# A minibinder for the DUF695 domain-containing protein of Variovorax sp. 770b2

The surface covered by this 70-residue minibinder centred on the exposed N-terminal strand of its target, a DUF695 domain-containing protein from Variovorax sp. 770b2, and took in the target's C-terminal tail and nearby loops. Nothing here was measured; every structure and every effect on binding was predicted.

Target sequence: MYRFLKEFAPGFDKATQPERFTIVWKYQGNRGMPAIAEREHMDAMEDALETADGTGSSVTPVIVSTGNNVRQWIYYVQSRQEFVDRLKVTLQKMPGLPLEVRSERDPEWKTYEAFKASVRD

Starting binder sequence: MAKRKYLDIYYLEDPKTKKKYEFLVDTGSKIARVWDITGKEAKYLGTIPLEEFEEIYKKIGPHPYEKLNQ

The binder's first strand paired with the target's through backbone hydrogen bonds, from binder Lys5, Leu7 and Ile9 to target Glu7, Lys6, Phe4 and Tyr2. On its second and third strands, Glu22, Leu24 and Trp35 gathered around target Arg120. Each candidate was made from, and compared with, the best sequence so far, called the working design.

## The strand pair and the target's tail

The first candidate changed isoleucine 9 to valine and lysine 67 to glutamate, and predicted binding went down. Binder Val9 kept the backbone bond to target Tyr2 but, one carbon smaller, no longer packed against Tyr2 or Val119. Binder position 67 merely traded a glancing contact with target Arg39 for one with Ile36. Lost packing was a plausible cause, although the substitutions were not separated.

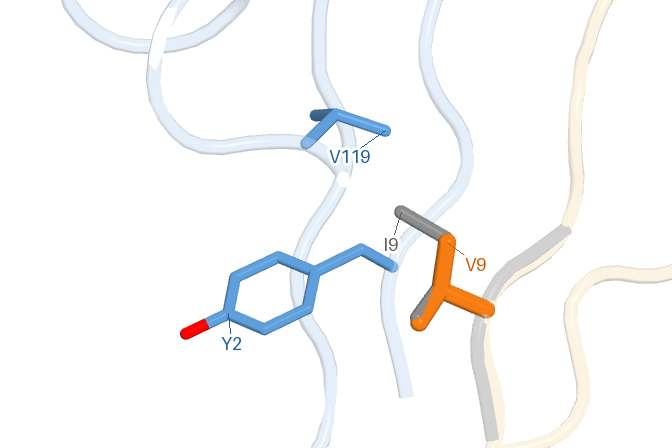
Isoleucine 9 to valine beside target Tyr2 and Val119, with the old side chain gray, the new one orange and target residues blue. Throughout, dashed lines are the polar contacts of just the one model drawn; a bond that most other predictions lack is treated as absent in the text.

In the mutant with tryptophan 35 to arginine and leucine 68 to glutamate, computed binding was greatly diminished. The binder's broad indole ring had rested against target Arg120, whereas Arg35 only grazed target Asp121, and binder Leu24 also lost its hold on Arg120. A positive charge probably made a poor neighbour for the target's arginine. Binder position 68 had no lasting contact in either form, but could still have contributed.

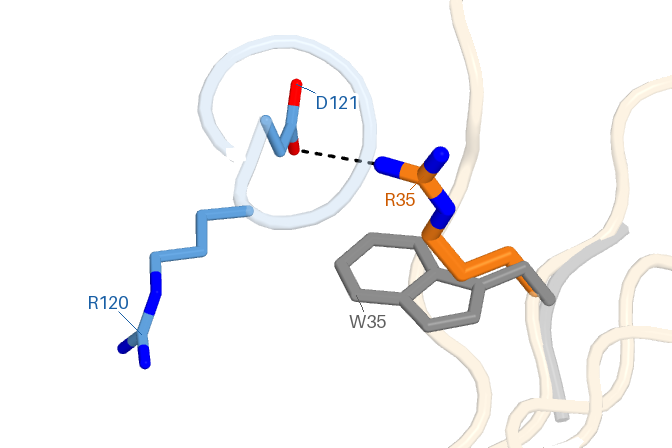
Tryptophan 35 to arginine, with target Arg120 and Asp121.

Predicted binding strength for the glutamate 22 to aspartate variant seemed far lower than for the working design. Binder Glu22 had packed against target Arg120 and formed a salt bridge with it; the variant could not be placed reliably on the target. Aspartate keeps the charge but is one methylene shorter, which suggested that reach mattered.

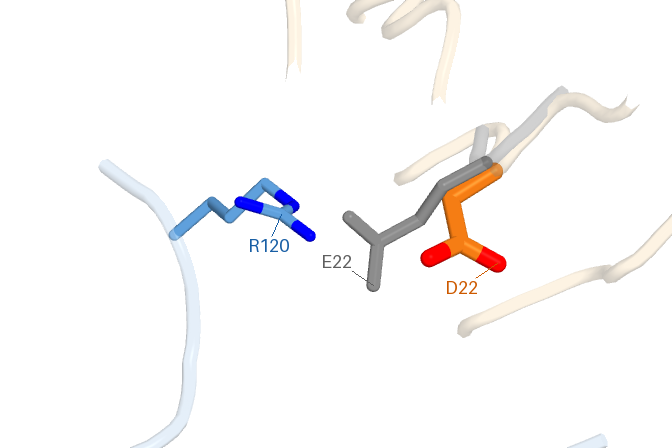
Glutamate 22 to aspartate, overlaid on the earlier pose beside target Arg120.

Next, lysine 3 to tyrosine and tyrosine 6 to valine were examined together, and modelled binding was sharply diminished. Binder Tyr6 had lain across target Arg3, Phe4 and Leu5 and hydrogen-bonded to the backbone of Pro61, while binder Lys3 only brushed target Glu7. No dependable complex emerged. Valine lacks both ring and hydroxyl, a possible explanation that this pair alone could not establish.

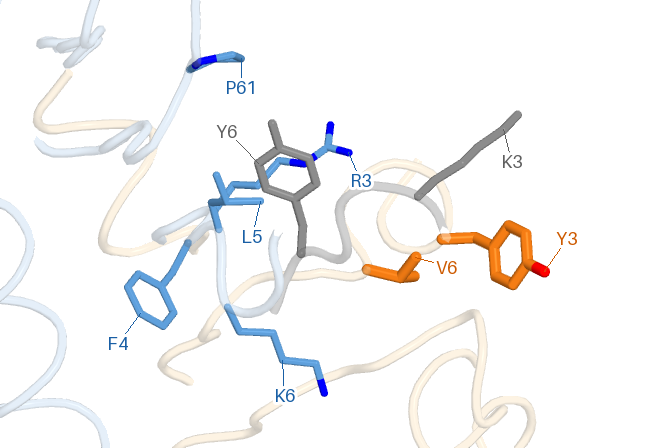
Tyrosine 6 to valine and lysine 3 to tyrosine, overlaid on the earlier pose with target Arg3, Phe4, Leu5, Lys6 and Pro61.

With leucine 24 to arginine, predicted binding went down steeply. The new side chain made more contacts than leucine, adding target Val119 and a hydrogen bond to the backbone of Arg120. However, the binder shifted: its Lys5 lost the backbone bond to target Glu7, and its Tyr6 lost the bond to target Pro61. The local gain apparently came at the expense of the strand pairing.

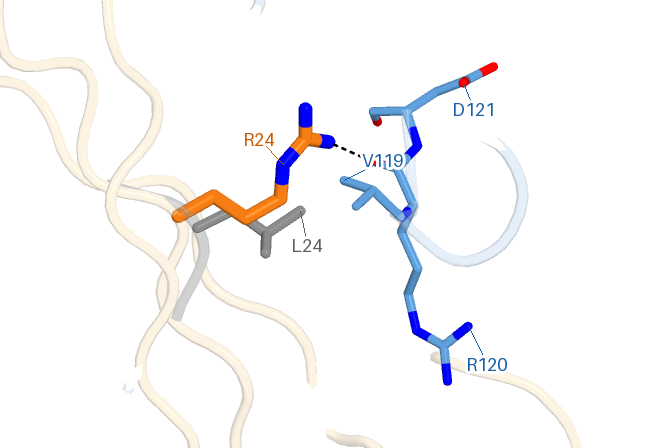
Leucine 24 to arginine, with target Val119, Arg120 and Asp121.

The next mutant combined aspartate 8 to proline with tyrosine 11 to phenylalanine; expected binding was greatly diminished. Binder Asp8 had only skimmed target Tyr2 and Arg3, and binder Tyr11 had leaned on that same tyrosine. The variant's position was uncertain. Proline restricts the backbone and lacks an amide hydrogen, so it may have distorted the pairing strand, although its effect was not isolated.

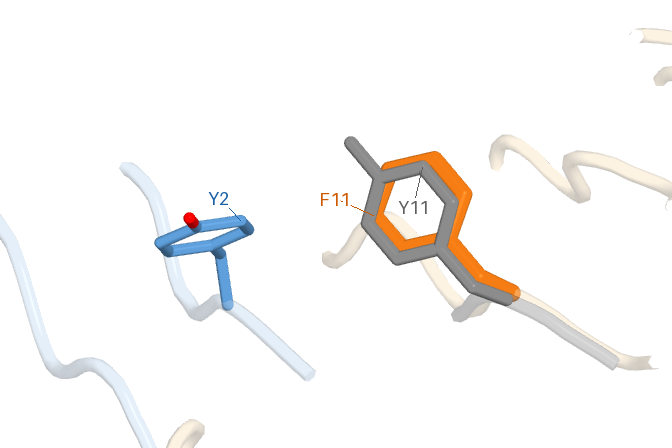
Tyrosine 11 to phenylalanine, overlaid on the earlier pose beside target Tyr2.

For glutamate 22 to proline with alanine 42 to proline, computed binding strength seemed far below that of the working design. Binder Pro22 could not supply the salt bridge to target Arg120, a residue that binder Ala42 had touched only lightly. No trustworthy arrangement was found, and either the missing charge or backbone strain from the prolines could have been responsible.

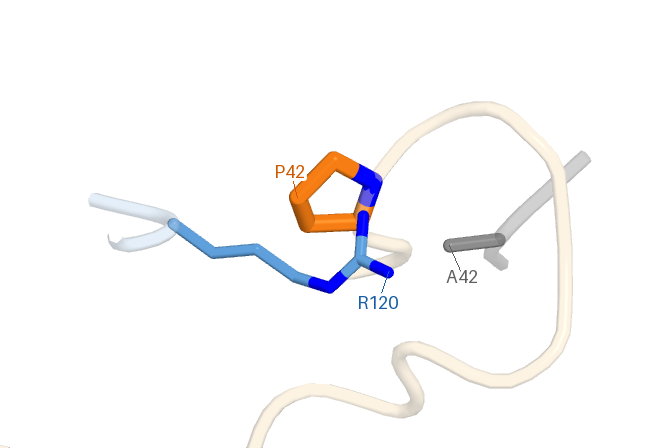
Alanine 42 to proline, overlaid on the earlier pose beside target Arg120.

## Along the binder's first strand

When tyrosine 11 to histidine was examined, predicted binding was essentially unaffected. The smaller ring gave up steady contact with target Tyr2, and binder Arg33 and His63 lost packing against target Asp121 and Met33, respectively. These contacts therefore appeared to contribute little. The working design kept Tyr11.

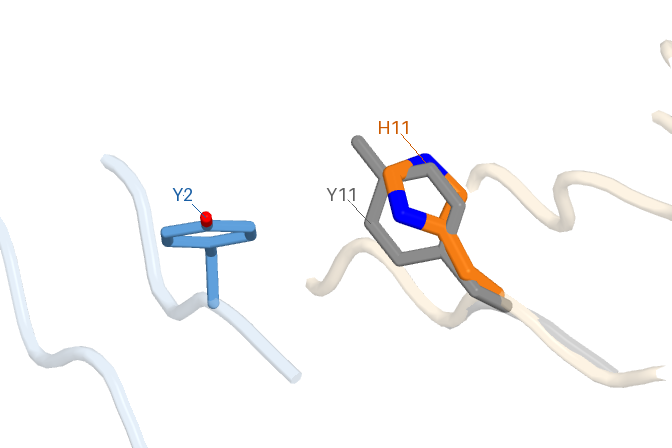
Tyrosine 11 to histidine, with target Tyr2.

On changing lysine 5 to threonine and glutamate 22 to aspartate, modelled binding went far down. Binder Lys5 had provided backbone bonds and packing to target Lys6 and Glu7, plus a salt bridge to the latter. The candidate had no reliable placement. Because aspartate at binder position 22 had already caused a large loss alone, little could be learned about threonine.

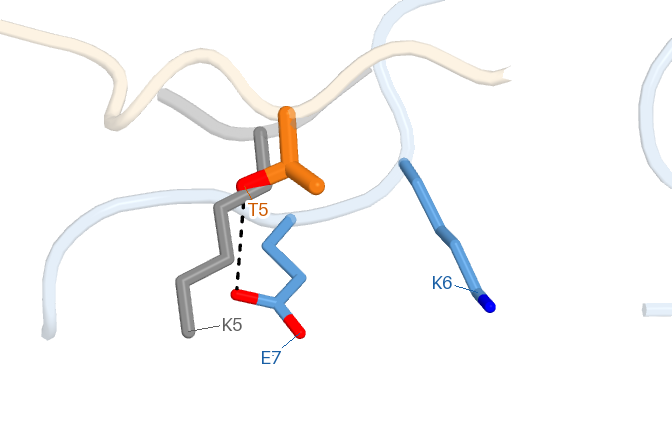
Lysine 5 to threonine, with target Lys6 and Glu7.

In the single mutant tyrosine 6 to valine, predicted binding was diminished. Valine still reached target Arg3 but lost Phe4, Leu5 and the hydrogen bond to Pro61, and binder Asp26 lost its salt bridge to target Lys6. A long aromatic side chain seemed better able to span this patch. The decline was milder than when lysine 3 to tyrosine accompanied it, suggesting that the latter had added harm.

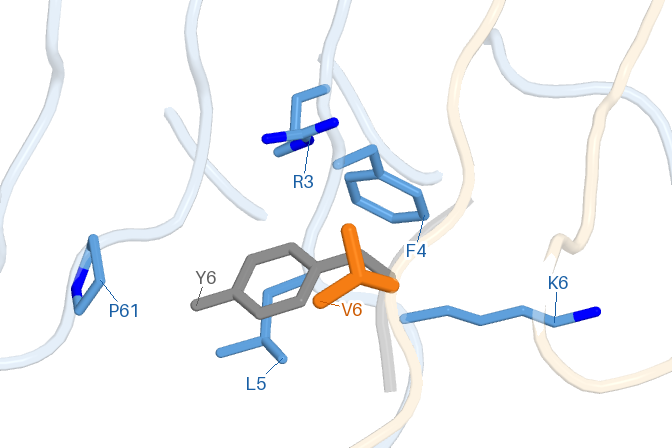
Tyrosine 6 to valine, with target Arg3, Phe4, Leu5, Lys6 and Pro61.

Computed binding strength for the isoleucine 9 to leucine variant seemed higher than for the working design. Binder Leu9 kept the backbone bond and packing with target Tyr2 but released Val119. Meanwhile, binder Leu24 gained target Phe4 and Val119, and binder Ala42 settled against target Arg120. Moving the side-chain branch one carbon outward may have let this hydrophobic cluster fit better, outweighing losses that included the salt bridge from binder Lys5 to target Glu7. This candidate became the working design.

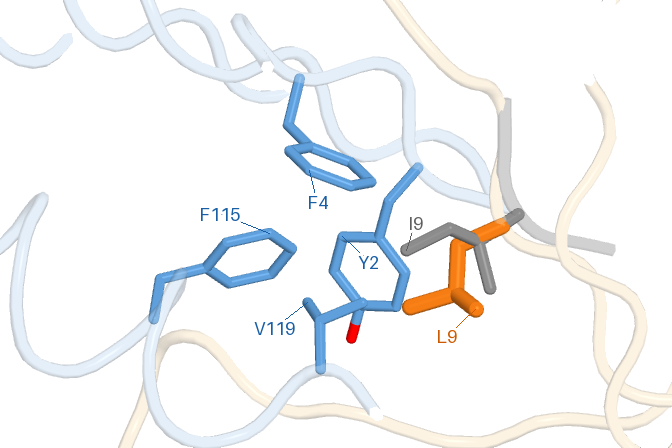
Isoleucine 9 to leucine, with target Tyr2, Phe4, Phe115 and Val119.

Alanine 2 to glutamate was then examined with leucine 9 to phenylalanine, and expected binding was severely diminished. Binder Ala2 had sat against target Pro10, and binder Leu9 against target Tyr2; the new complex was too uncertain to interpret. Phenylalanine may have crowded the cluster, or glutamate may have suited the nonpolar proline poorly.

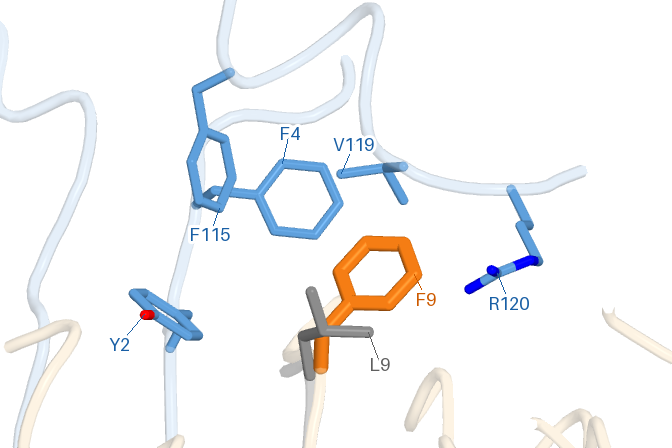
Leucine 9 to phenylalanine, overlaid on the earlier pose with target Tyr2, Phe4, Phe115, Val119 and Arg120.

## The binder's C-terminal loop and the flanks of the sheet

With glycine 61 to proline, predicted binding stayed about where it was. Binder Pro61 packed against target Arg31, which glycine had scarcely reached, but binder Ile60 lost its backbone hydrogen bond to that arginine. The effects may have cancelled, and the working design kept glycine.

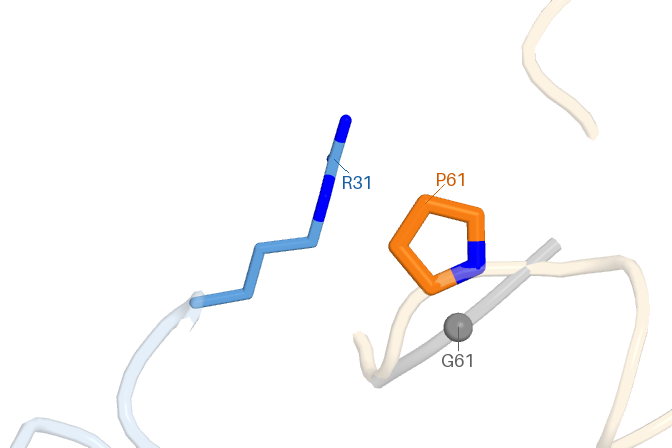
Glycine 61 to proline, with target Arg31.

Another mutant carried glutamate 22 to tryptophan and proline 64 to histidine; modelled binding was greatly diminished. Tryptophan could not replace the salt bridge to target Arg120, while binder Pro64 had made only passing contact with target Asn68. No convincing complex was obtained. The result fitted a need for glutamate at binder position 22, without excluding harm from histidine.

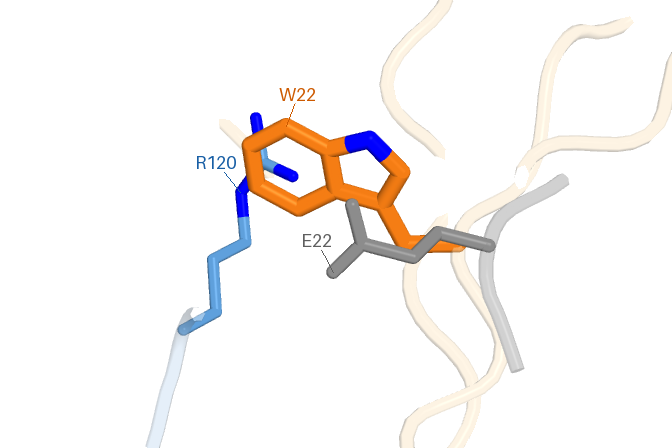
Glutamate 22 to tryptophan, overlaid on the earlier pose beside target Arg120.

For histidine 63 to phenylalanine with proline 64 to tyrosine, predicted binding strength seemed higher than for the working design. Binder Tyr64 lay against target Gly67 and Asn68, where a flat ring could plausibly cover exposed backbone. Binder position 63 had no persistent contact before or after. Elsewhere, binder Leu9 gained target Phe4 and Val119, and binder Lys67 also reached that valine, while contacts with target Arg31 and Met33 were lost. The loop appeared to have resettled, though neither substitution could be credited alone. Both were carried forward.

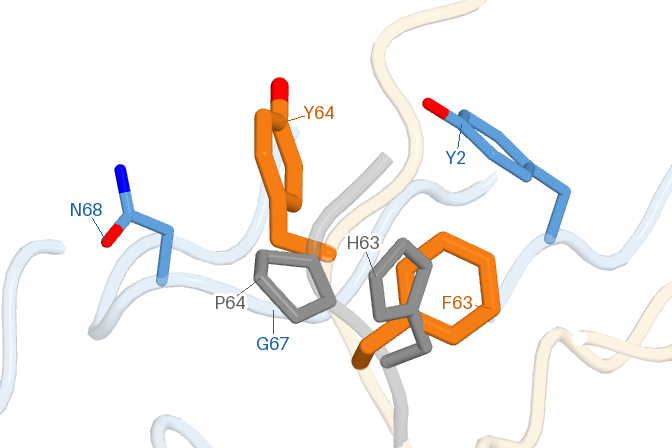
Proline 64 to tyrosine and histidine 63 to phenylalanine, with target Tyr2, Gly67 and Asn68.

When arginine 4 to glutamate and alanine 42 to serine were examined, computed binding was diminished. Binder Arg4 had rested on target Leu5, whereas glutamate found no steady partner. Binder Ser42 kept the packing against target Arg120 and added a hydrogen bond, and binder Asp8 gained a salt bridge to target Arg3, but binder Lys67 lost target Val119. The new polar contacts apparently did not repay the lost packing, and neither substitution was kept.

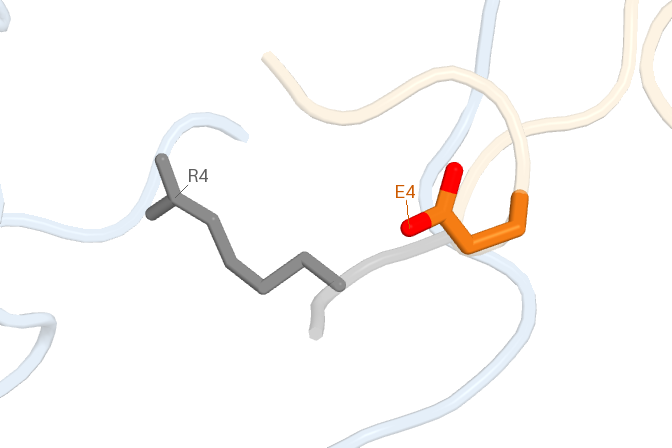
Arginine 4 to glutamate, with the old binder overlaid on the new pose and no target residue near enough to draw.

## The whole interface

The best design carried isoleucine 9 to leucine, histidine 63 to phenylalanine and proline 64 to tyrosine. It was predicted to bind far better than the starting design, and its interface was modelled with confidence.

Final binder sequence: MAKRKYLDLYYLEDPKTKKKYEFLVDTGSKIARVWDITGKEAKYLGTIPLEEFEEIYKKIGPFYYEKLNQ

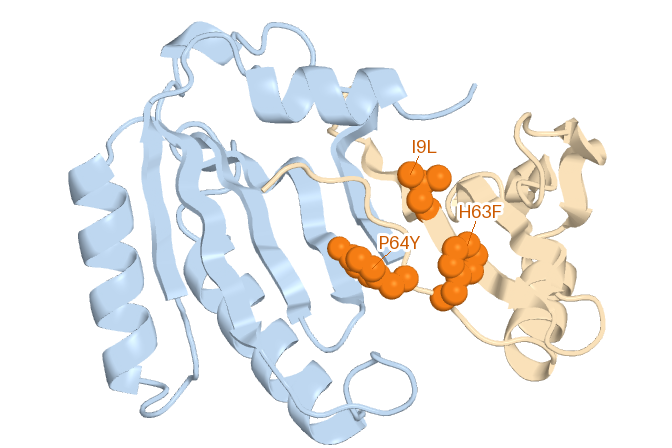
The final complex, with the target pale blue, the binder pale orange and side chains that differ from the start as orange spheres.

The predictions favored a binder strand that paired with the target's N-terminal strand through binder positions 5, 7 and 9. Tyrosine suited binder position 6, where it spanned target Arg3 to Leu5 and bonded to Pro61. Leucine was preferred at binder position 9, among target Tyr2, Phe4 and Val119, while binder position 11 tolerated histidine.

At the target's tail, the favored arrangement was binder Glu22 paired with target Arg120, binder Trp35 against the same arginine, and a nonpolar Leu24 alongside on the binder. In the binder's C-terminal loop, Phe63 and Tyr64 were favored as a pair. With them in place, binder Lys67 contacted target Tyr2, Phe115, Ser118 and Val119, and binder Leu68 sat among target Tyr2, Ile63, Ile74 and Phe115.

The predictions argued against shortening binder Glu22, reducing Tyr6 to valine or putting arginine at position 24. Less certainly, because the evidence came from paired substitutions, they also disfavored proline within the binder's strands, arginine at position 35, glutamate at position 4, and valine or phenylalanine at position 9.